# Tuning a minibinder against a DUF192 protein

The starting design was a 65-residue helical minibinder that sat with its second helix, its third helix and the loop between them against a DUF192 domain-containing protein from an Alphaproteobacteria bacterium. All structures and changes in binding described here were computed, not measured.

Target: MMKLMLPLYLVFAGCGEAADAPQTLPERVVQVGTTQVTAQTADDTDERAKGLMFVKRMPADEGMLFVWPEAEERSFWMRNTFIPLDLLYVSRGKVVSIIEGAKPHDETGLPSGKPADMVLEMNAGWVKAHGIRIGDTVTLK

Starting binder: SPKELIKKIKDMIEHEGDLTEEEKEQFRENLENLETTSGRSIQDFEELLKKLLKQMEEVVKANAQ

The binder's Gly39, Arg40, Ser41 and Ile42 formed backbone-to-backbone hydrogen bonds with two target segments, one containing Arg48 and Ala49, the other Ser75 and Trp77. Binder Arg40 also made a salt bridge with target Glu121, and binder Asp44 did so with target Arg48. The second helix leaned on the target's N-terminal region.

Each design added swaps to the best binder so far, called the reference. All swaps refer to binder positions.

## Design 1

With p.Ile42Val + p.Gln43Arg + p.Leu48Arg, predicted binding weakened sharply. In the third helix, Ile42 had rested against target Phe76 and Trp77, Gln43 had hydrogen-bonded to target Arg74, and Leu48 had touched target Thr45. The variant could not be placed reliably. Shortening the isoleucine and putting a positive charge beside Arg74 were both plausible causes.

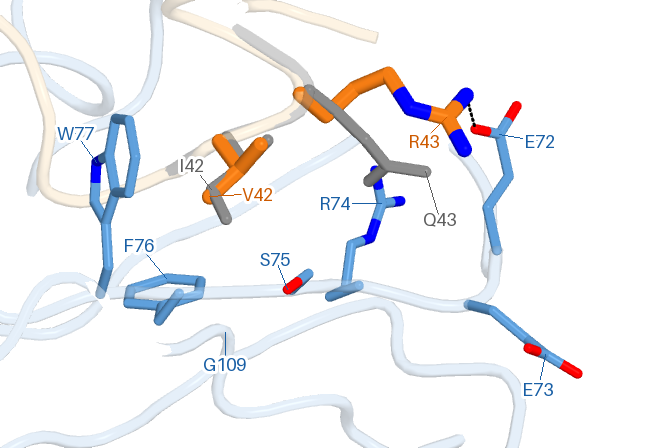
The p.Ile42Val + p.Gln43Arg swaps, with old side chains in gray, new ones in orange, and target residues including Arg74, Phe76 and Trp77 in blue. Dashes in these pictures mark polar contacts in a single prediction; some don't hold up in repeat predictions, and the text doesn't count them.

## Design 2

The pair p.Leu34Ala + p.Phe45Met was computed to be highly unfavorable for binding. Binder Leu34 had lain against target Phe12, and binder Phe45 against target Trp77. No dependable complex emerged, perhaps because alanine offered less hydrophobic surface and methionine could not reproduce the ring-against-ring contact.

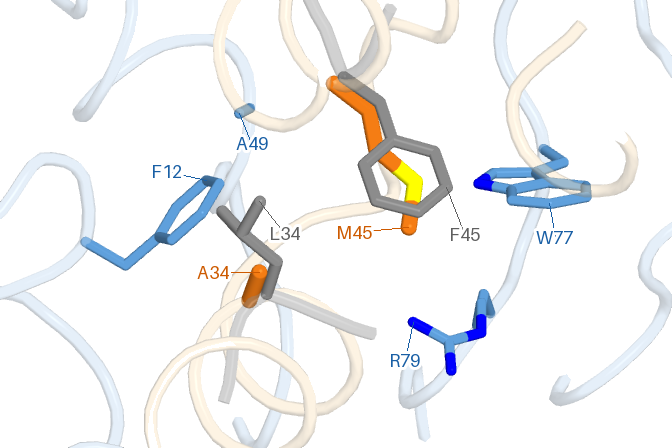
The p.Leu34Ala + p.Phe45Met swaps with target Phe12 and Trp77.

## Design 3

Checked in silico, p.Asn33Tyr + p.Thr37Ala looked like a wash. Asn33, in the binder's second helix, had lacked a steady partner, whereas tyrosine reached target Cys15 and Ala19. Alanine at binder position 37 kept threonine's contact with Ala19. The extra contacts brought no clear gain, so the starting design remained the reference.

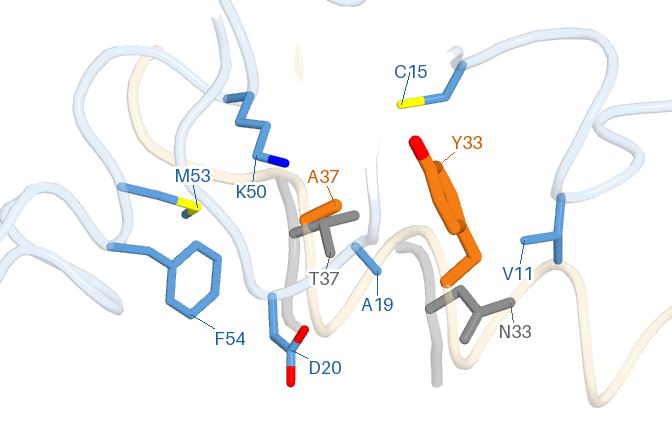
The p.Asn33Tyr + p.Thr37Ala swaps near target Cys15, Ala19 and Lys50.

## Design 4

The predicted binding outlook for p.Thr37Ala + p.Gln43Glu was likely neutral. Binder Ala37 touched target Lys50 as well as Ala19. Binder Glu43 stayed against target Arg74, but traded glutamine's hydrogen bonds to that residue and the target's Glu73 backbone for one to its Ser75 backbone. Gains and losses may have cancelled, and neither swap was kept.

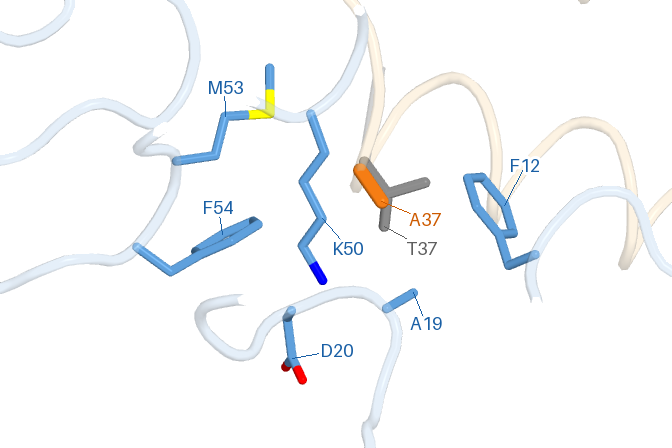
The p.Thr37Ala swap beside target Ala19, Lys50 and Met53.

## Design 5

In the p.Asn30Gln + p.Thr37Ser + p.Gln43Glu variant, the binder's modelled hold on the target was stronger. Binder Glu43 now hydrogen-bonded to both the side chain and the backbone of target Ser75, a good use of a carboxylate. In the second helix, Ser37 stayed on target Ala19, Thr36 picked up target Asp20, and Gln30 only grazed the surface.

Since Glu43 had also appeared in a neutral design, it could not take the credit alone. All three swaps went into the new reference.

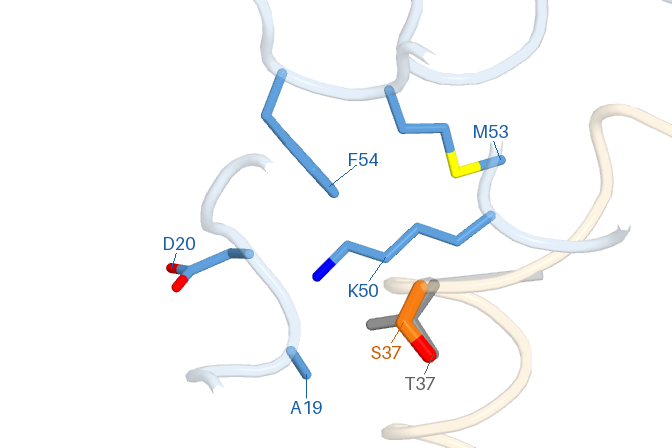
The p.Thr37Ser swap with target Ala19, Asp20 and Lys50.

## Design 6

With p.Glu35Tyr + p.Glu47Arg + p.Leu48Asp, computed binding fell steeply. The backbone of binder Glu35 had bonded to target Arg79. In the third helix, Glu47 had hydrogen-bonded to target Thr45, and Leu48 had covered target Thr45 and Asp46. The new arrangement was uncertain, but an aspartate facing Asp46 could have turned packing into repulsion.

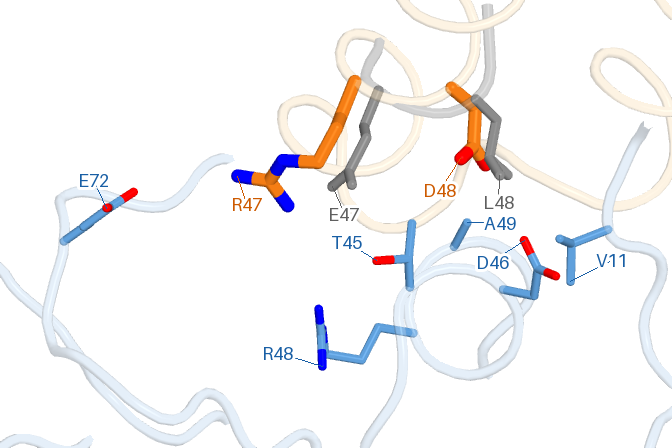
The p.Glu47Arg + p.Leu48Asp swaps near target Thr45, Asp46 and Arg48.

## Design 7

The set p.Leu34Trp + p.Gly39Tyr + p.Arg40Gln was strongly unfavorable for predicted binding, and gave no trustworthy placement. Binder Leu34 had touched target Val11, while the loop's Gly39 and Arg40 had bonded to target Ala49 and Trp77. Glutamine lacks the charge for a salt bridge with target Glu121, and the added rings may have crowded the interface.

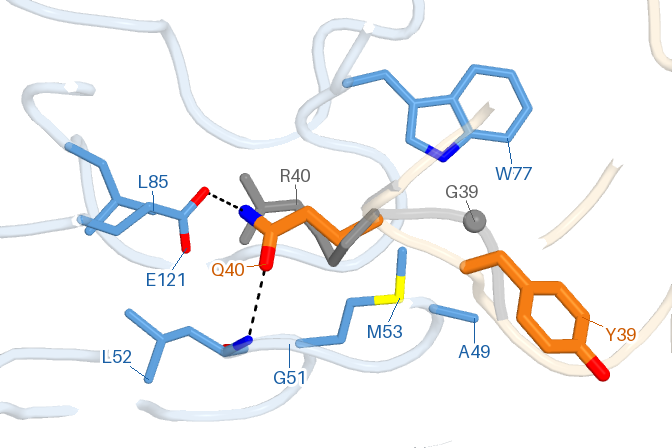
The p.Gly39Tyr + p.Arg40Gln swaps among target Ala49, Trp77 and Glu121.

## Design 8

In silico, p.Glu22Phe + p.Thr36Tyr + p.Gly39Val looked like a major downgrade. Binder Glu22 had merely brushed target Met5, but binder Thr36 had contacted target Ala19, Asp20 and Asn80. The binder found no convincing position even with its Arg40 intact. Branched valine may have distorted the loop where glycine had bonded to target Ala49 and Trp77.

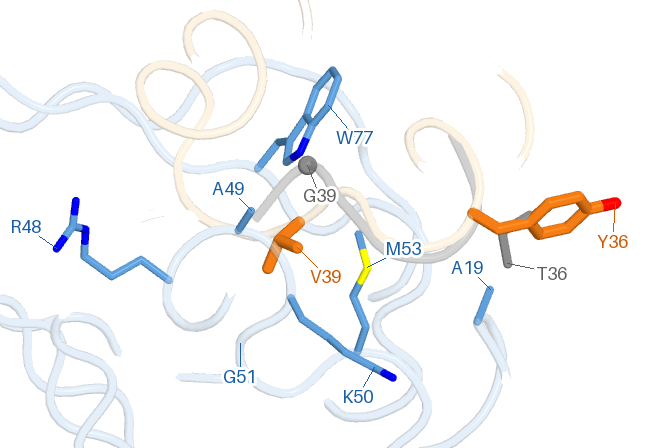
The p.Thr36Tyr + p.Gly39Val swaps with target Ala19, Ala49 and Trp77.

## Design 9

For p.Ser41Tyr + p.Ile42Tyr + p.Leu48Phe, the computed binding outlook was very negative. Binder Ser41 and Ile42 had paired their backbones with target Arg48 and Ser75, both touching target Phe76, while binder Leu48 had met target Thr45 and Asp46. Bulky rings might have forced those backbones apart, although no reliable structure was available to show it.

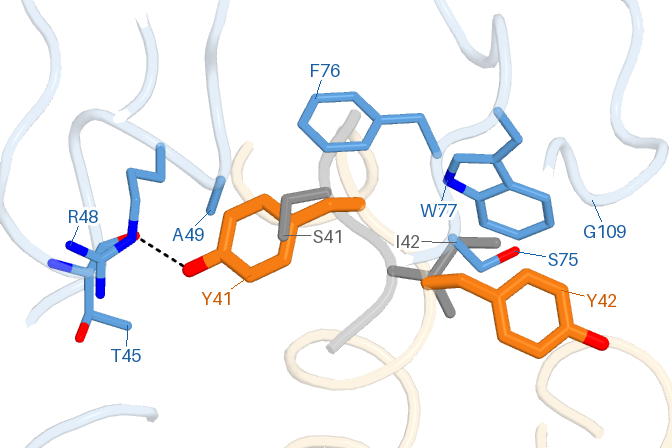
The p.Ser41Tyr + p.Ile42Tyr swaps beside target Arg48, Ser75 and Phe76.

## Design 10

In the p.Arg40Ala + p.Ile42Glu + p.Glu47Ser variant, the binder's predicted hold was far weaker. Binder Ala40 kept the backbone pairing with target Ala49 and Trp77, but lost the salt bridge to Glu121, the hydrogen bond to Thr81 and the packing against Lys50, Gly51 and Met53. Binder Glu42 no longer touched target Phe76, and binder Ser47 hardly reached target Thr45.

A new salt bridge from binder Glu43 to target Arg74 did not rescue the design. The surviving backbone bonds apparently needed suitable side chains around them.

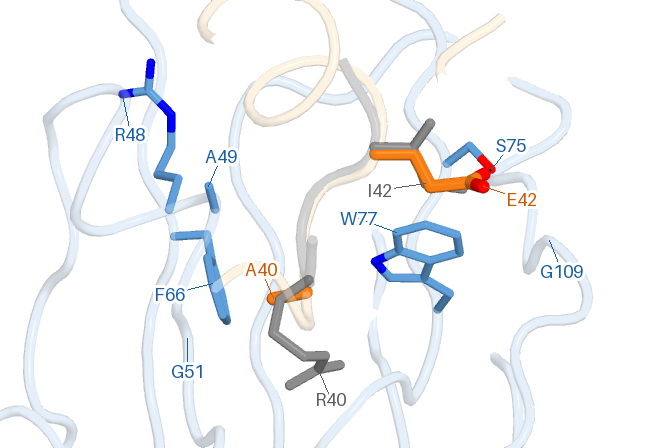
The p.Arg40Ala + p.Ile42Glu swaps with target Ala49, Phe66, Ser75 and Trp77.

## Design 11

With p.Asn33Tyr + p.Ser38Phe, predicted binding improved. Ser38 in the binder's loop had only skimmed the target, whereas phenylalanine lay against Asp46, Ala49 and Lys50 of a target helix. Binder position 33 shifted its contact from target Phe12 to Ala19. Elsewhere, binder Leu48 gained target Tyr9, and binder Thr36 lost its backbone bond to target Asn80.

The Phe38 ring plausibly helped by covering alanine's methyl group and the nonpolar stretch of lysine. Tyr33 had been part of a neutral design earlier, but neither swap was tested alone. Both were carried into the reference.

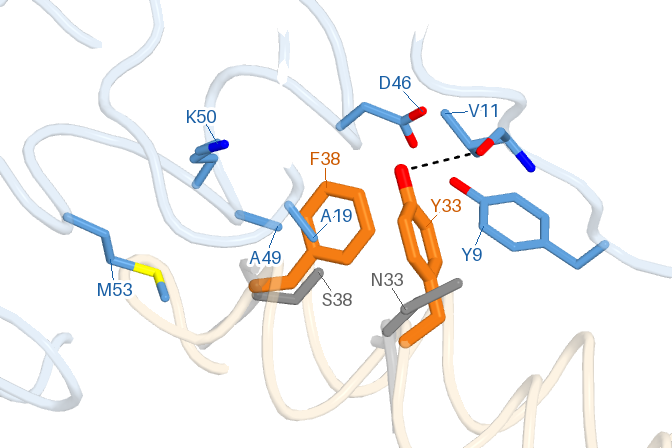
The p.Asn33Tyr + p.Ser38Phe swaps near target Ala19, Asp46, Ala49 and Lys50.

## Design 12

The combination p.Thr36Met + p.Gly39Ile + p.Arg40Trp was modelled as very unfavorable for binding, with no credible bound arrangement. Binder Thr36 had rested on target Ala19 and Asp20. In the loop, isoleucine probably demanded room that glycine had not needed, and tryptophan could not replace arginine's charge pairing with target Glu121.

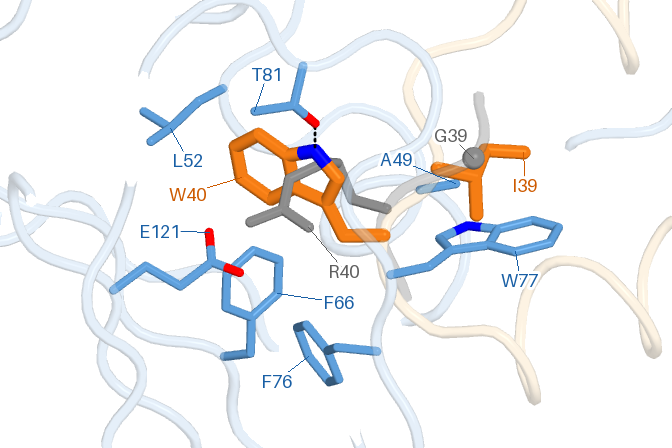
The p.Gly39Ile + p.Arg40Trp swaps among target Ala49, Trp77, Thr81 and Glu121.

## Design 13

Checked computationally, p.Gln30Phe + p.Ser37Leu + p.Arg40Phe looked like a severe downgrade. Binder Gln30 had contacted target Tyr9, and binder Ser37 had sat at the edge of contact. The complex was too uncertain to interpret. Phenylalanine might have suited arginine's nonpolar target neighbors, Met53 and Phe76, but could not replace its polar bonds to Thr81 and Glu121.

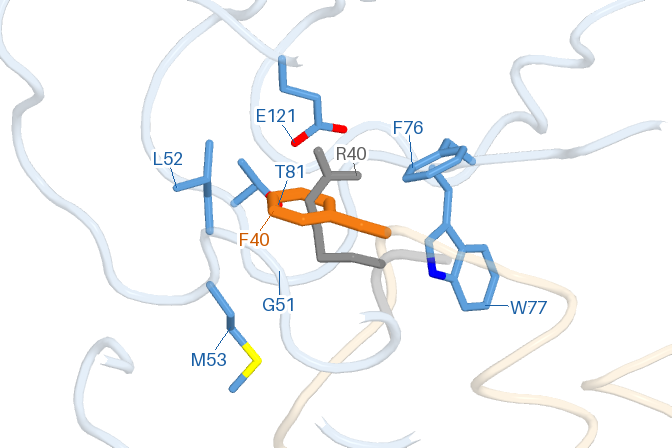
The p.Arg40Phe swap with target Met53, Phe76, Thr81 and Glu121.

## Design 14

The expected binding outlook for p.Arg40Leu + p.Glu43Asn + p.Leu48Asn was strongly negative, and the binder's placement was unresolved. Leucine removed the charge facing target Glu121. The shorter Asn43 may have missed target Ser75, and polar Asn48 was probably a poorer partner than leucine for target Tyr9 and Thr45.

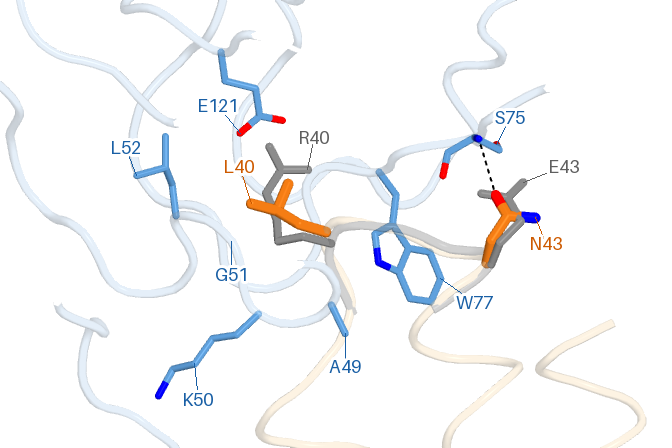
The p.Arg40Leu + p.Glu43Asn swaps near target Ser75, Trp77 and Glu121.

## Design 15

In the p.Gln30Val + p.Glu35Asp + p.Phe38Val variant, the computed hold on the target was much weaker. Binder Val30 still touched target Tyr9, and binder Asp35 even added a salt bridge with target Arg79. However, binder Val38 reached only target Ala49 and Lys50, giving up Asp46. Binder Thr36 also came off target Ala19 and Asp20, and binder Leu48 moved from target Tyr9 to Phe12.

Lost packing may have outweighed the gains. That would fit a useful role for Phe38, though the contacts did not fully explain so large a drop.

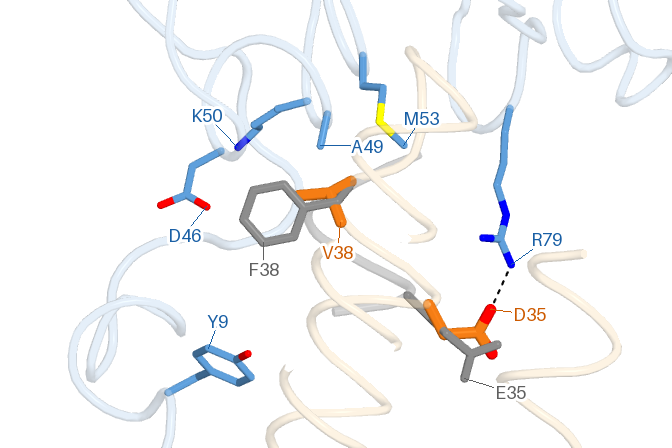
The p.Glu35Asp + p.Phe38Val swaps with target Asp46, Ala49, Lys50 and Arg79.

## Design 16

With p.Leu34Phe + p.Thr36Phe + p.Gly39Tyr, modelled binding weakened greatly. Binder Leu34 had leaned on target Tyr9, and binder Thr36 on target Ala19 and Asp20. No clear binding geometry remained. The rings may have overfilled the interface, particularly where binder Gly39 had approached the backbone of target Ala49.

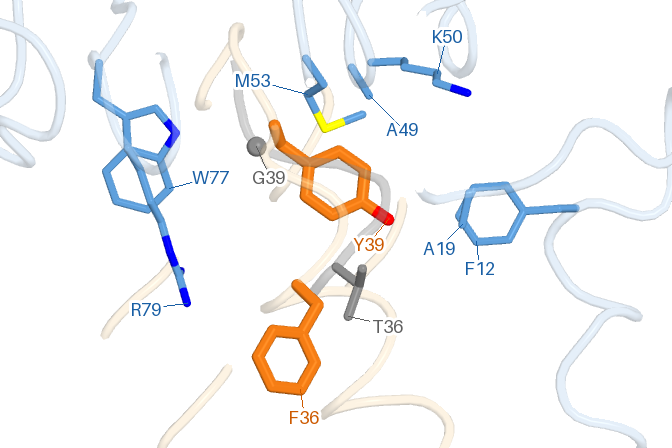
The p.Thr36Phe + p.Gly39Tyr swaps beside target Ala19, Ala49 and Trp77.

## Design 17

The pair p.Gly39Leu + p.Arg40Val was predicted to be deeply unfavorable for binding. Changing just these loop residues, which had bonded to target Ala49, Trp77, Thr81 and Glu121, was enough to leave the binder without a reliable position. Crowding at position 39 and lost reach and charge at position 40 were reasonable explanations, but could not be separated.

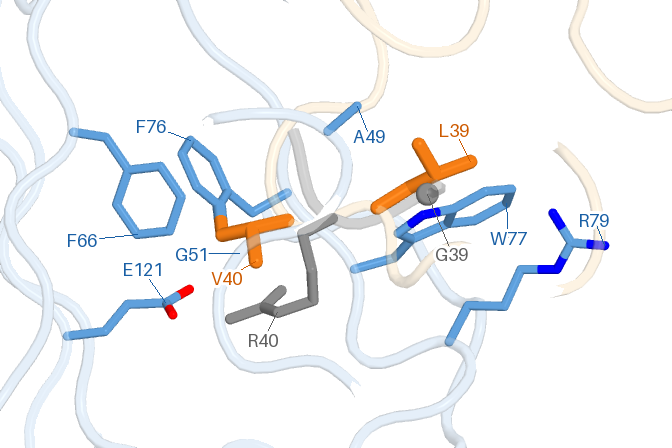
The p.Gly39Leu + p.Arg40Val swaps among target Ala49, Phe76, Trp77 and Glu121.

## What the predictions favored

The best binder overall was design 11, which carried p.Asn30Gln + p.Asn33Tyr + p.Thr37Ser + p.Ser38Phe + p.Gln43Glu. It was predicted to bind better than the start, and its interface was modelled with confidence.

Final binder: SPKELIKKIKDMIEHEGDLTEEEKEQFREQLEYLETSFGRSIEDFEELLKKLLKQMEEVVKANAQ

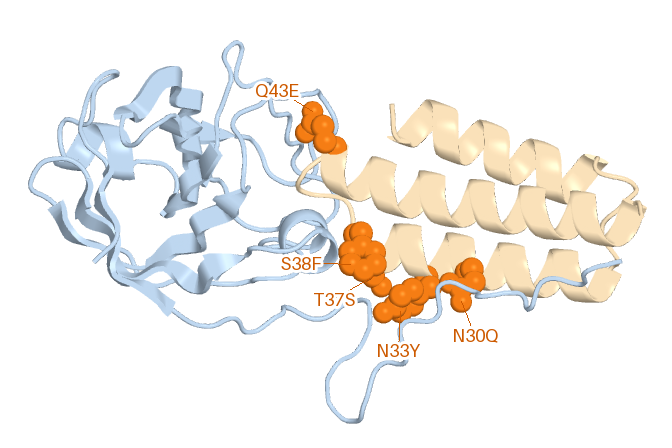
The whole final complex, with the target in pale blue, the binder in pale orange, and side chains that differ from the start as orange spheres.

The predictions favored keeping binder Gly39 through Ile42 paired with the target's backbone. That meant glycine at 39, a long, positive arginine at 40 reaching target Glu121, a small serine at 41, and a hydrophobic isoleucine at 42 against target Phe76 and Trp77. Every design that altered this stretch fared far worse, although always with more than one swap.

Around that core, they favored an aromatic ring at binder position 38 over the target's Asp46, Ala49 and Lys50, introduced together with binder Tyr33. A glutamate at binder position 43, bonding to target Ser75, did well alongside binder Gln30 and Ser37. The best design also retained acidic Asp44 and Glu47 facing target Arg48 and Thr45, aromatic Phe45 on target Trp77, and hydrophobic Leu34 and Leu48 on target Tyr9.

The changes to avoid, as far as these combined swaps showed, were adding bulk at binder positions 39, 41 and 42, replacing Arg40, and shrinking or charging the hydrophobic side chains around the loop. New salt bridges elsewhere did not make up for such losses in predicted binding.